The target was a glutaredoxin from an unclassified member of the Kyanoviridae; glutaredoxins are small proteins that carry out thiol-disulfide exchange. The site spanned exposed strand residues, a neighbouring helix and several loops, with both hydrophobic and acidic side chains on offer.

Target sequence: MKVFTVYSKNGCPYCTKVVSALQLAELQYVELKLDRDFDKNQFYADFGQGSTFPQVSVDGKTIGGCMETVKYLKENKLV

The binder was a nanobody of 119 residues, starting from this sequence: EVQLVESGGGLVQPGGSLRLSCAASGFYFYPAFMSWVRQAPGKGLEWVSYILFDSEYANYADSVKGRFTISRDNSKNTLYLQMNSLRAEDTASYYCARNKPGTGEPAVWGQGTLVTVSS

The predicted pose of the binder on its target:
Amino acid sequence: MKVFTVYSKNGCPYCTKVVSALQLAELQYVELKLDRDFDKNQFYADFGQGSTFPQVSVDGKTIGGCMETVKYLKENKLV
Amino acid sequence: EVQLVESGGGLVQPGGSLRLSCAASGFYFYPAFMSWVRQAPGKGLEWVSYILFDSEYANYADSVKGRFTISRDNSKNTLYLQMNSLRAEDTASYYCARNKPGTGEPAVWGQGTLVTVSS
Repeated sequence: MKVFTVYSKNGCPYCTKVVSALQLAELQYVELKLDRDFDKNQFYADFGQGSTFPQVSVDGKTIGGCMETVKYLKENKLV
Repeated sequence: EVQLVESGGGLVQPGGSLRLSCAASGFYFYPAFMSWVRQAPGKGLEWVSYILFDSEYANYADSVKGRFTISRDNSKNTLYLQMNSLRAEDTASYYCARNKPGTGEPAVWGQGTLVTVSS
């Protein structure tokens, strides 16, 4: 079963949107929070300087942010 | 400073078992995408297994599925590989790795621990 990982932060509308999309699709996901599960240093080391929230991975490989995730769900008929 | 230190390798007979350990430090372990990779003598790197989070999200190469079990103890920042029913073709140096989420490729790994399966 695929598992989605959402690298998220508080006050992030696109983070909320992508999590809502995963919930509505009844897909398995884990939401990680900035300053709870990682810090900005680890985030930029992992995703590159200038990266924005959210970052979404499927089984450990990043697919992108909110819009890329919605596209992935449609292309794979998960919604 | 990120460190990964493997241990637990050795000489074992075919059909035997070994448990490898990897002590991790210098990064947030829980969200880390962790894996085991091996290199047989004269061969390239072969991924063995990966794990996300709390051991619920693990995957294995077909060559080891059913014989090897990856796990982690997040309270000890330690990754494990239980190897059962060992075969001669499992002989390799085994490396613990932290993979980048973006590429899925190892970004940091340790020195390795040698496993030799021989009569």

All the structures and effects on binding described here were computed, and none was measured in a laboratory. Numbering is sequential along each chain and follows no antibody scheme.

In the starting model, the binder's CDR1 lay against target Leu32, Gly60 and the stretch from Asp37 to Gln42. CDR2 covered target Val3, Thr5, Gln28, Val30, Asp59 and Gly60, while CDR3 reached Asp46, Phe47 and Thr62. Each trial was made on the best design so far, the current lead.

## Trial 1: F33I

Binder Phe33, in CDR1, rested against target Gly60. In the prediction, F33I appeared to boost binding, and it was carried forward. Ile33 kept that contact, although binder Leu52 lost its own with Gly60. A compact aliphatic group may have fitted this loop better, but the contacts showed no obvious gain.

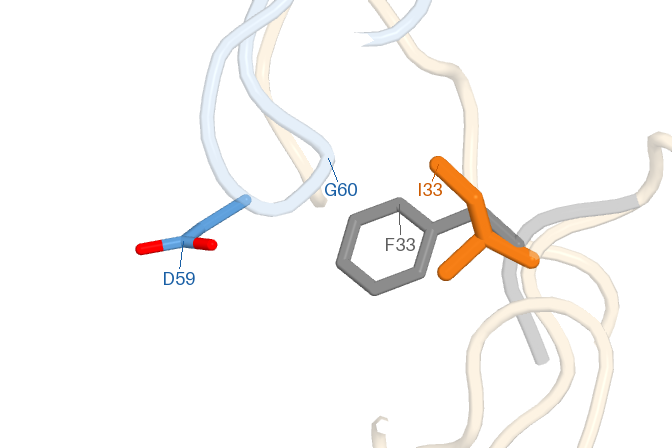
F33I beside target Asp59 and Gly60, with the old side chain gray, the new one orange and target residues blue. Dashes in these pictures mark polar contacts in a single prediction; the description keeps to bonds found in a majority of the models.

## Trial 2: Y28Q

Binder Tyr28, in CDR1, lay across target Asp37, Phe38, Asp39 and Gln42, and its backbone hydrogen-bonded to Gln42. Judged against the current lead, the Y28Q variant's predicted hold was far looser. No reliable complex emerged. Glutamine probably could not replace the broad, flat surface of the ring.

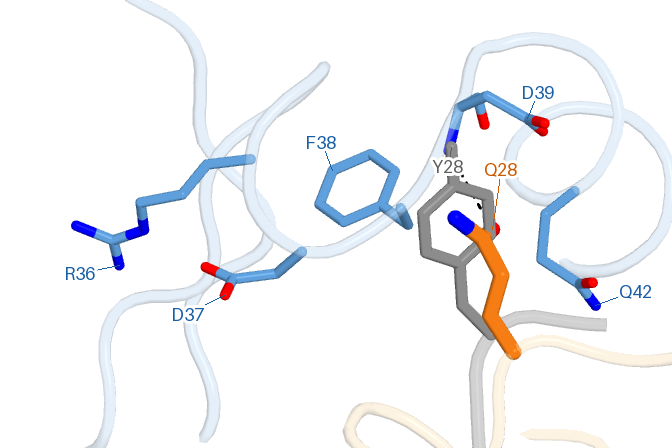
Y28Q with target Asp37, Phe38, Asp39 and Gln42.

## Trial 3: Y28N

Y28N put a shorter amide in place of the same tyrosine, on the target's Asp37 to Gln42 patch. When binding was computed, this substitution hurt it badly, and Tyr28 stayed. Again the binder could not be placed with confidence. Both amides can form hydrogen bonds, which suggested that polarity alone was not what this patch needed.

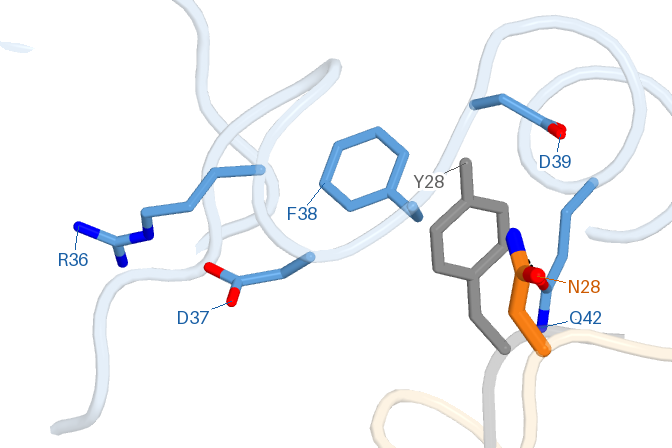
Y28N with target Asp37, Phe38, Asp39 and Gln42.

## Trial 4: G102L

In the current lead, Gly102 of CDR3 only grazed target Lys61 and Thr62. With G102L, the nanobody was predicted to be a better binder, and it became the current lead. Leu102 packed against Thr62 and hydrogen-bonded to it through the backbone. The side chain probably filled unused space, and replacing a flexible glycine may also have steadied the loop.

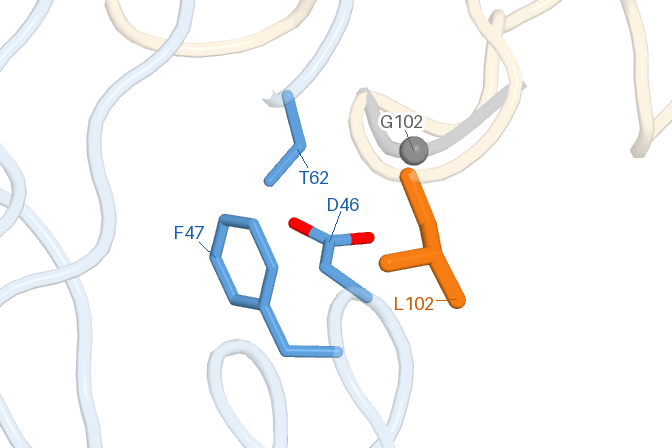
G102L near target Asp46, Phe47 and Thr62.

## Trial 5: F53A

Binder Phe53, in CDR2, sat on target Thr5, Val30 and Leu32. As modelled, F53A appeared to compromise binding, so it was dropped. Ala53 just brushed Leu32, while binder Tyr30 gained contact with target Asp37 and binder Leu52 with target Val3. These gains seemingly did not repay the loss of a ring over the hydrophobic strand surface.

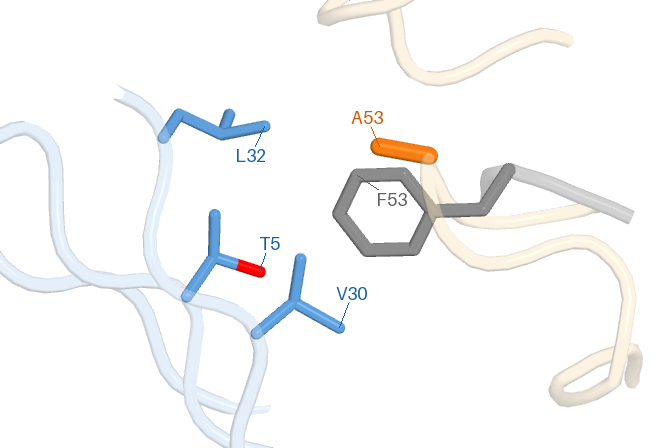
F53A with target Thr5, Val30 and Leu32.

## Trial 6: Y28V, Y30M and G104S

Y28V and Y30M replaced two CDR1 tyrosines, the first on the target's Asp37 to Gln42 patch and the second on its Leu32. G104S changed a CDR3 glycine that skimmed target Gly60 and Lys61. Compared with the current lead, the modelled grip was much weaker, and none was kept. There was no trustworthy pose to inspect. Losing Tyr28 was a plausible cause, given the earlier trials, but the three effects could not be separated.

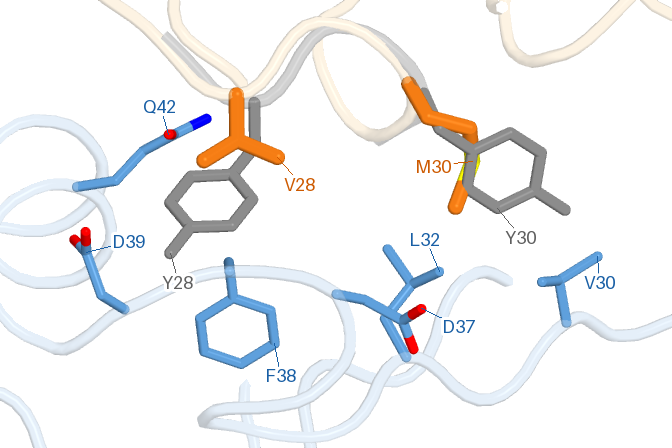
Y28V and Y30M with target Leu32, Asp37, Phe38, Asp39 and Gln42.

## Trial 7: P31V and F53Y

P31V replaced a CDR1 proline touching target Leu32, and F53Y added a hydroxyl to the ring covering target Thr5, Val30 and Leu32. Evaluated together, they hurt predicted binding severely and were discarded. Val31 contacted target Leu32 and Asp37. Tyr53 lay on Thr5 and Val30 and hydrogen-bonded to Thr5, but both it and binder Tyr30 no longer packed against Leu32. Uncovering that leucine or losing proline's rigidity might have mattered; neither substitution was tested alone.

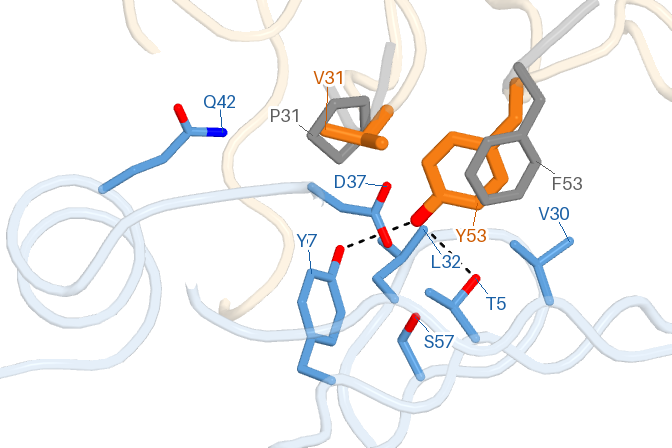
F53Y and P31V with target Thr5, Val30, Leu32 and Asp37.

## Trial 8: P101A

Binder Pro101, in CDR3, nestled against target Asp46 and Phe47, and its backbone hydrogen-bonded with Thr62. P101A gave a binder expected to be on par with the current lead, and it was not adopted. Ala101 made the same contacts, suggesting that the backbone and a small side chain did the work without needing the ring.

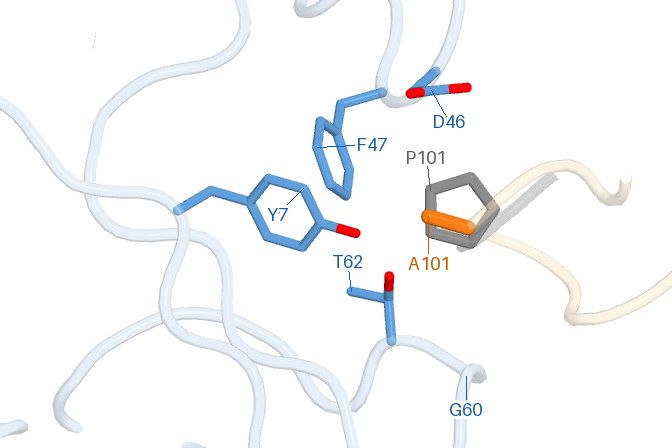
P101A with target Asp46, Phe47 and Thr62.

## Trial 9: Y28L, Y30W and R98Y

Y28L and Y30W changed the tyrosines on the target's Asp37 to Gln42 patch and Leu32, while R98Y replaced a CDR3 arginine salt-bridged to target Asp46. By the calculation, the combination appeared to compromise binding greatly, and the current lead stood. The binding geometry was too uncertain to interpret. Loss of the Tyr28 ring, loss of the charge and the bulk of tryptophan were all possible causes.

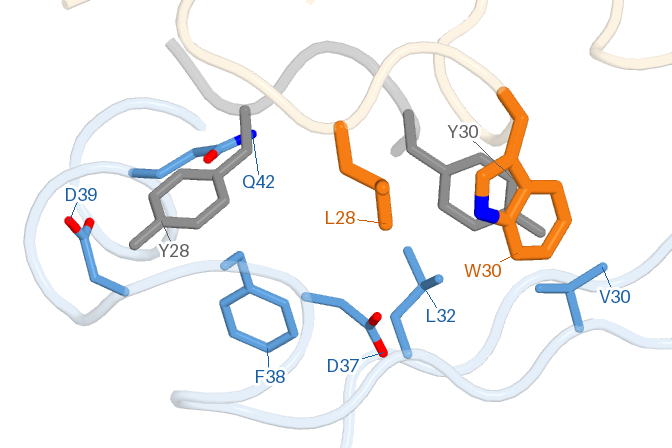
Y28L and Y30W with target Leu32, Asp37, Phe38, Asp39 and Gln42.

## Trial 10: F27G and G104I

F27G removed a CDR1 ring that only just reached target Gln42, and G104I added bulk at the CDR3 glycine close to target Gly60 and Lys61. Set against the current lead, this variant's predicted hold was far looser, and it was rejected. No dependable pose was found, and such slight original contacts did not explain the result. Either Phe27 or Gly104 may have helped to shape its own loop.

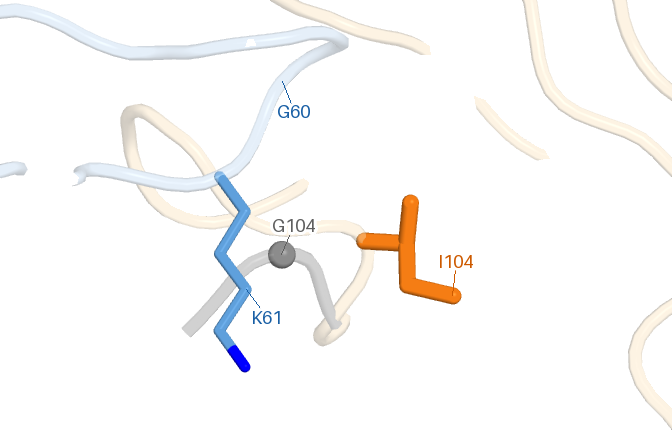
G104I, laid onto the earlier design's pose, beside target Gly60 and Lys61.

## Trial 11: K100R

Binder Lys100, in CDR3, hydrogen-bonded to the backbone of target Ala45. Binding was computed for K100R, which helped, and the substitution joined the current lead. Arg100 bonded to the backbones of both Ala45 and Asp46 and also packed against Asp46. Its guanidinium group spreads hydrogen-bond donors over a wider span than lysine's amine, which probably suited the neighbouring carbonyls of this helix.

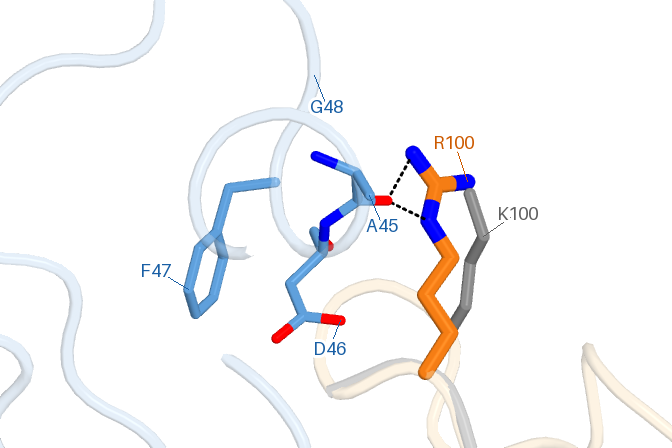
K100R with target Ala45, Asp46, Phe47 and Gly48.

## Trial 12: I33T, P101A and L102A

Three binder side chains were made smaller. Ile33 had touched target Gly60, Pro101 had engaged Asp46, Phe47 and Thr62, and Leu102 by now leaned on Phe47. Carrying I33T, P101A and L102A, the nanobody was predicted to be a poorer binder than the current lead and was set aside. Thr33 scarcely reached Gly60. Ala101 preserved the proline's contacts, and Ala102 still met Phe47 while adding a backbone hydrogen bond with target Asp46. Since P101A alone had been neutral, reduced hydrophobic bulk at position 33 or 102 seemed the likelier cause.

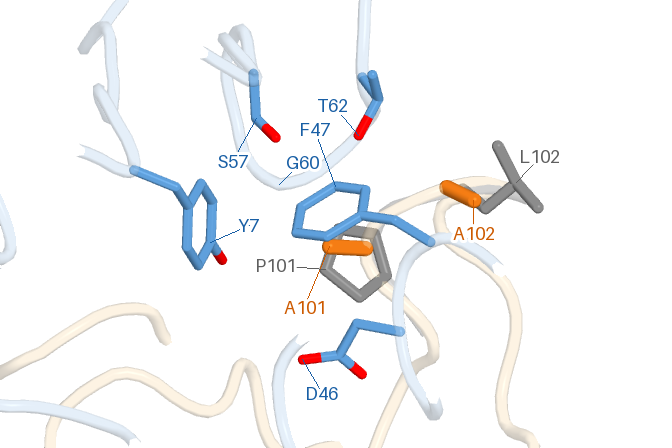
P101A and L102A with target Asp46, Phe47, Gly60 and Thr62.

## Trial 13: F53H, N99L and P101A

F53H changed the ring on target Thr5, Val30 and Leu32, N99L replaced a CDR3 residue with no consistent target contact, and P101A replaced the proline at target Asp46, Phe47 and Thr62. In the model, the trio appeared to boost binding, and all three were carried forward.

His53 packed only on Val30, Leu99 grazed Asp46, and Ala101 lay on Asp46 and Phe47 with backbone hydrogen bonds to Asp46 and Thr62. Binder Leu102 gained a backbone-to-backbone bond with Asp46, and binder Pro31 reached target Asp37, while binder Arg98 lost its salt bridge. CDR3 may have settled more favorably around Asp46, but no single substitution could be credited.

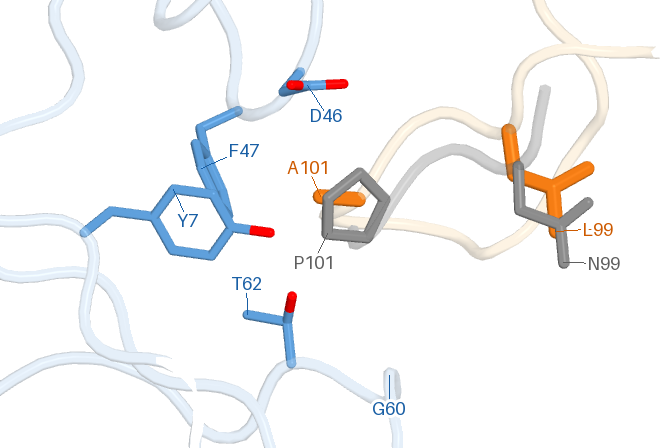
P101A and N99L with target Asp46, Phe47 and Thr62.

## Trial 14: Y57F

Y57F removed the hydroxyl from a CDR2 tyrosine resting on target Val3. Relative to the current lead, the computed hold was looser, so tyrosine was retained. Phe57 touched target Val3 and Asp59, while binder Pro31 came away from target Leu32. The hydroxyl may have mattered, since Tyr57 had hydrogen-bonded to target Gln28 in the starting model, although that bond was not seen in the current lead.

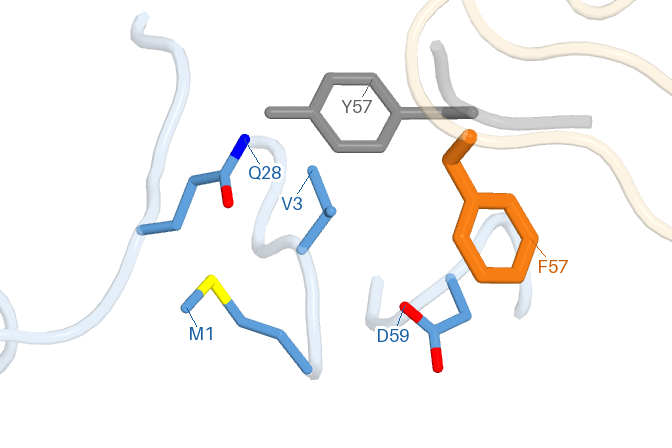
Y57F with target Val3, Gln28 and Asp59.

## Trial 15: L102I

Binder Leu102 lay against target Phe47 and Thr62 and shared a backbone hydrogen bond with Asp46. On evaluation, L102I hurt predicted binding and was not kept. Ile102 held those contacts and added packing on Asp46. However, binder Ala101 lost its hydrogen bond to Asp46, and binder Pro31 lost target Leu32 and Asp37. Branching next to the backbone may have nudged the loop and shifted the whole binder.

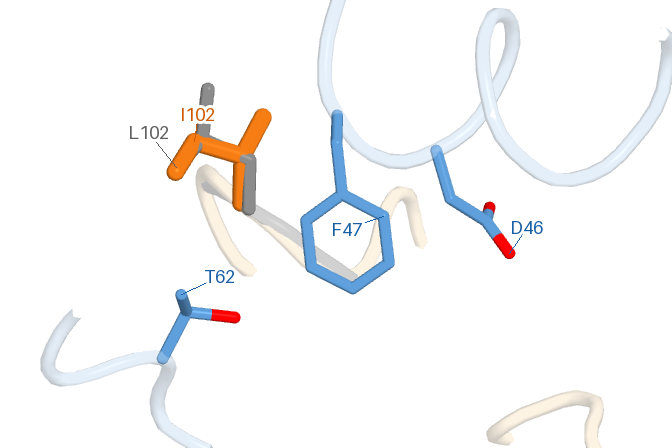
L102I with target Asp46, Phe47 and Thr62.

## Trial 16: R98N

Binder Arg98, now without its salt bridge, made only glancing contact with target Gln42 and Ala45. R98N was predicted to give a far poorer binder than the current lead, and arginine stayed. No convincing complex resulted, which those light contacts could not explain. Arg98 may have supported the conformation of CDR3 or supplied useful positive charge near an acidic surface.

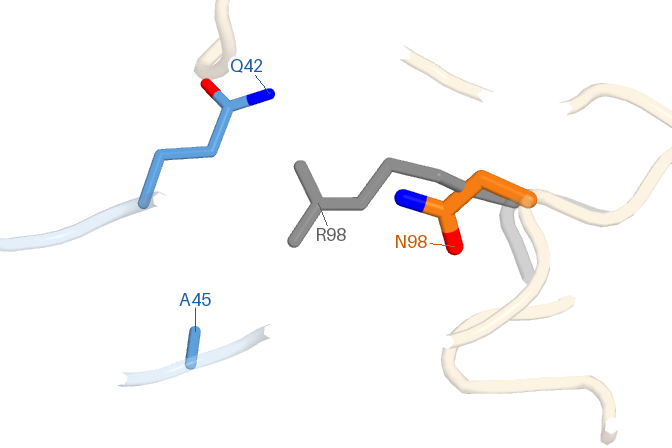
R98N near target Gln42 and Ala45.

## Trial 17: S55N and E56D

S55N and E56D altered adjacent CDR2 residues, neither in regular contact with the target. According to the prediction, the pair appeared to boost binding, and both were kept. Asn55 and Asp56 made no lasting target contact either, so the interface offered no explanation. Both residue types suit tight turns, and an effect on loop shape was possible.

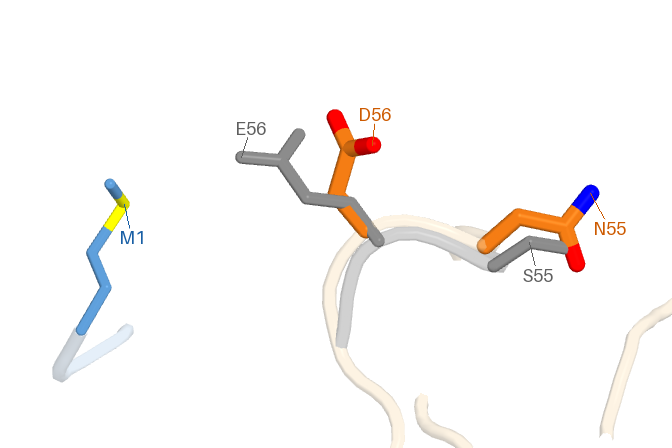
E56D and S55N with target Met1.

## The final design

The best design came from trial 17 and carried F33I, F53H, S55N, E56D, N99L, K100R, P101A and G102L. It was predicted to bind far better than the starting nanobody, with a confidently modelled interface.

Final sequence: EVQLVESGGGLVQPGGSLRLSCAASGFYFYPAIMSWVRQAPGKGLEWVSYILHDNDYANYADSVKGRFTISRDNSKNTLYLQMNSLRAEDTASYYCARLRALTGEPAVWGQGTLVTVSS

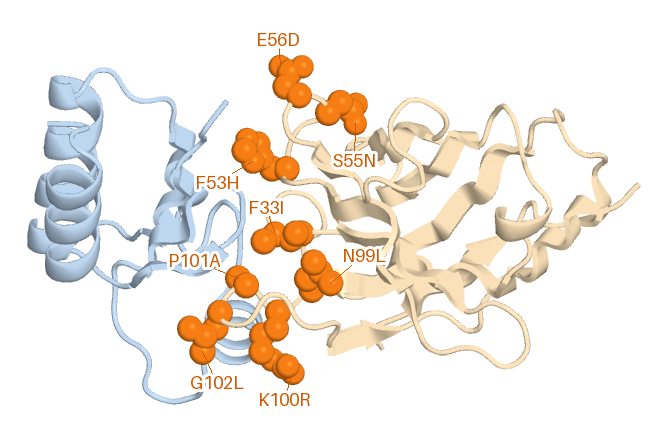
The final complex, with the target pale blue, the binder pale orange and side chains that differ from the start as orange spheres.

## What this target wants from a binder

In CDR1, the predictions favored tyrosine at position 28, spread over target Asp37, Phe38, Asp39 and Gln42; every variant lacking it fared far worse. Binder Tyr30 and Pro31 covered target Leu32, and isoleucine at 33 suited target Gly60 better than phenylalanine did.

In CDR3, they favored arginine at 100 for the backbone of the target's helix, a small residue at 101 and leucine at 102. The last two combined packing on target Phe47 with backbone hydrogen bonds to Asp46 and Thr62. In CDR2, they favored a ring at 53 over target Val30, with histidine accepted as part of a group, and tyrosine at 57 beside target Val3 and Gln28. Binder Tyr50 and Leu52 completed the interface at target Asp59 and Gly60, while Asn55 and Asp56 were favored as a pair without direct contact.

The predictions argued against amides at 28, alanine at 53, phenylalanine at 57, asparagine at 98 and isoleucine at 102. They also discouraged treating lightly contacting residues as free to change: replacing binder Arg98, or Phe27 and Gly104 together, carried a large predicted cost.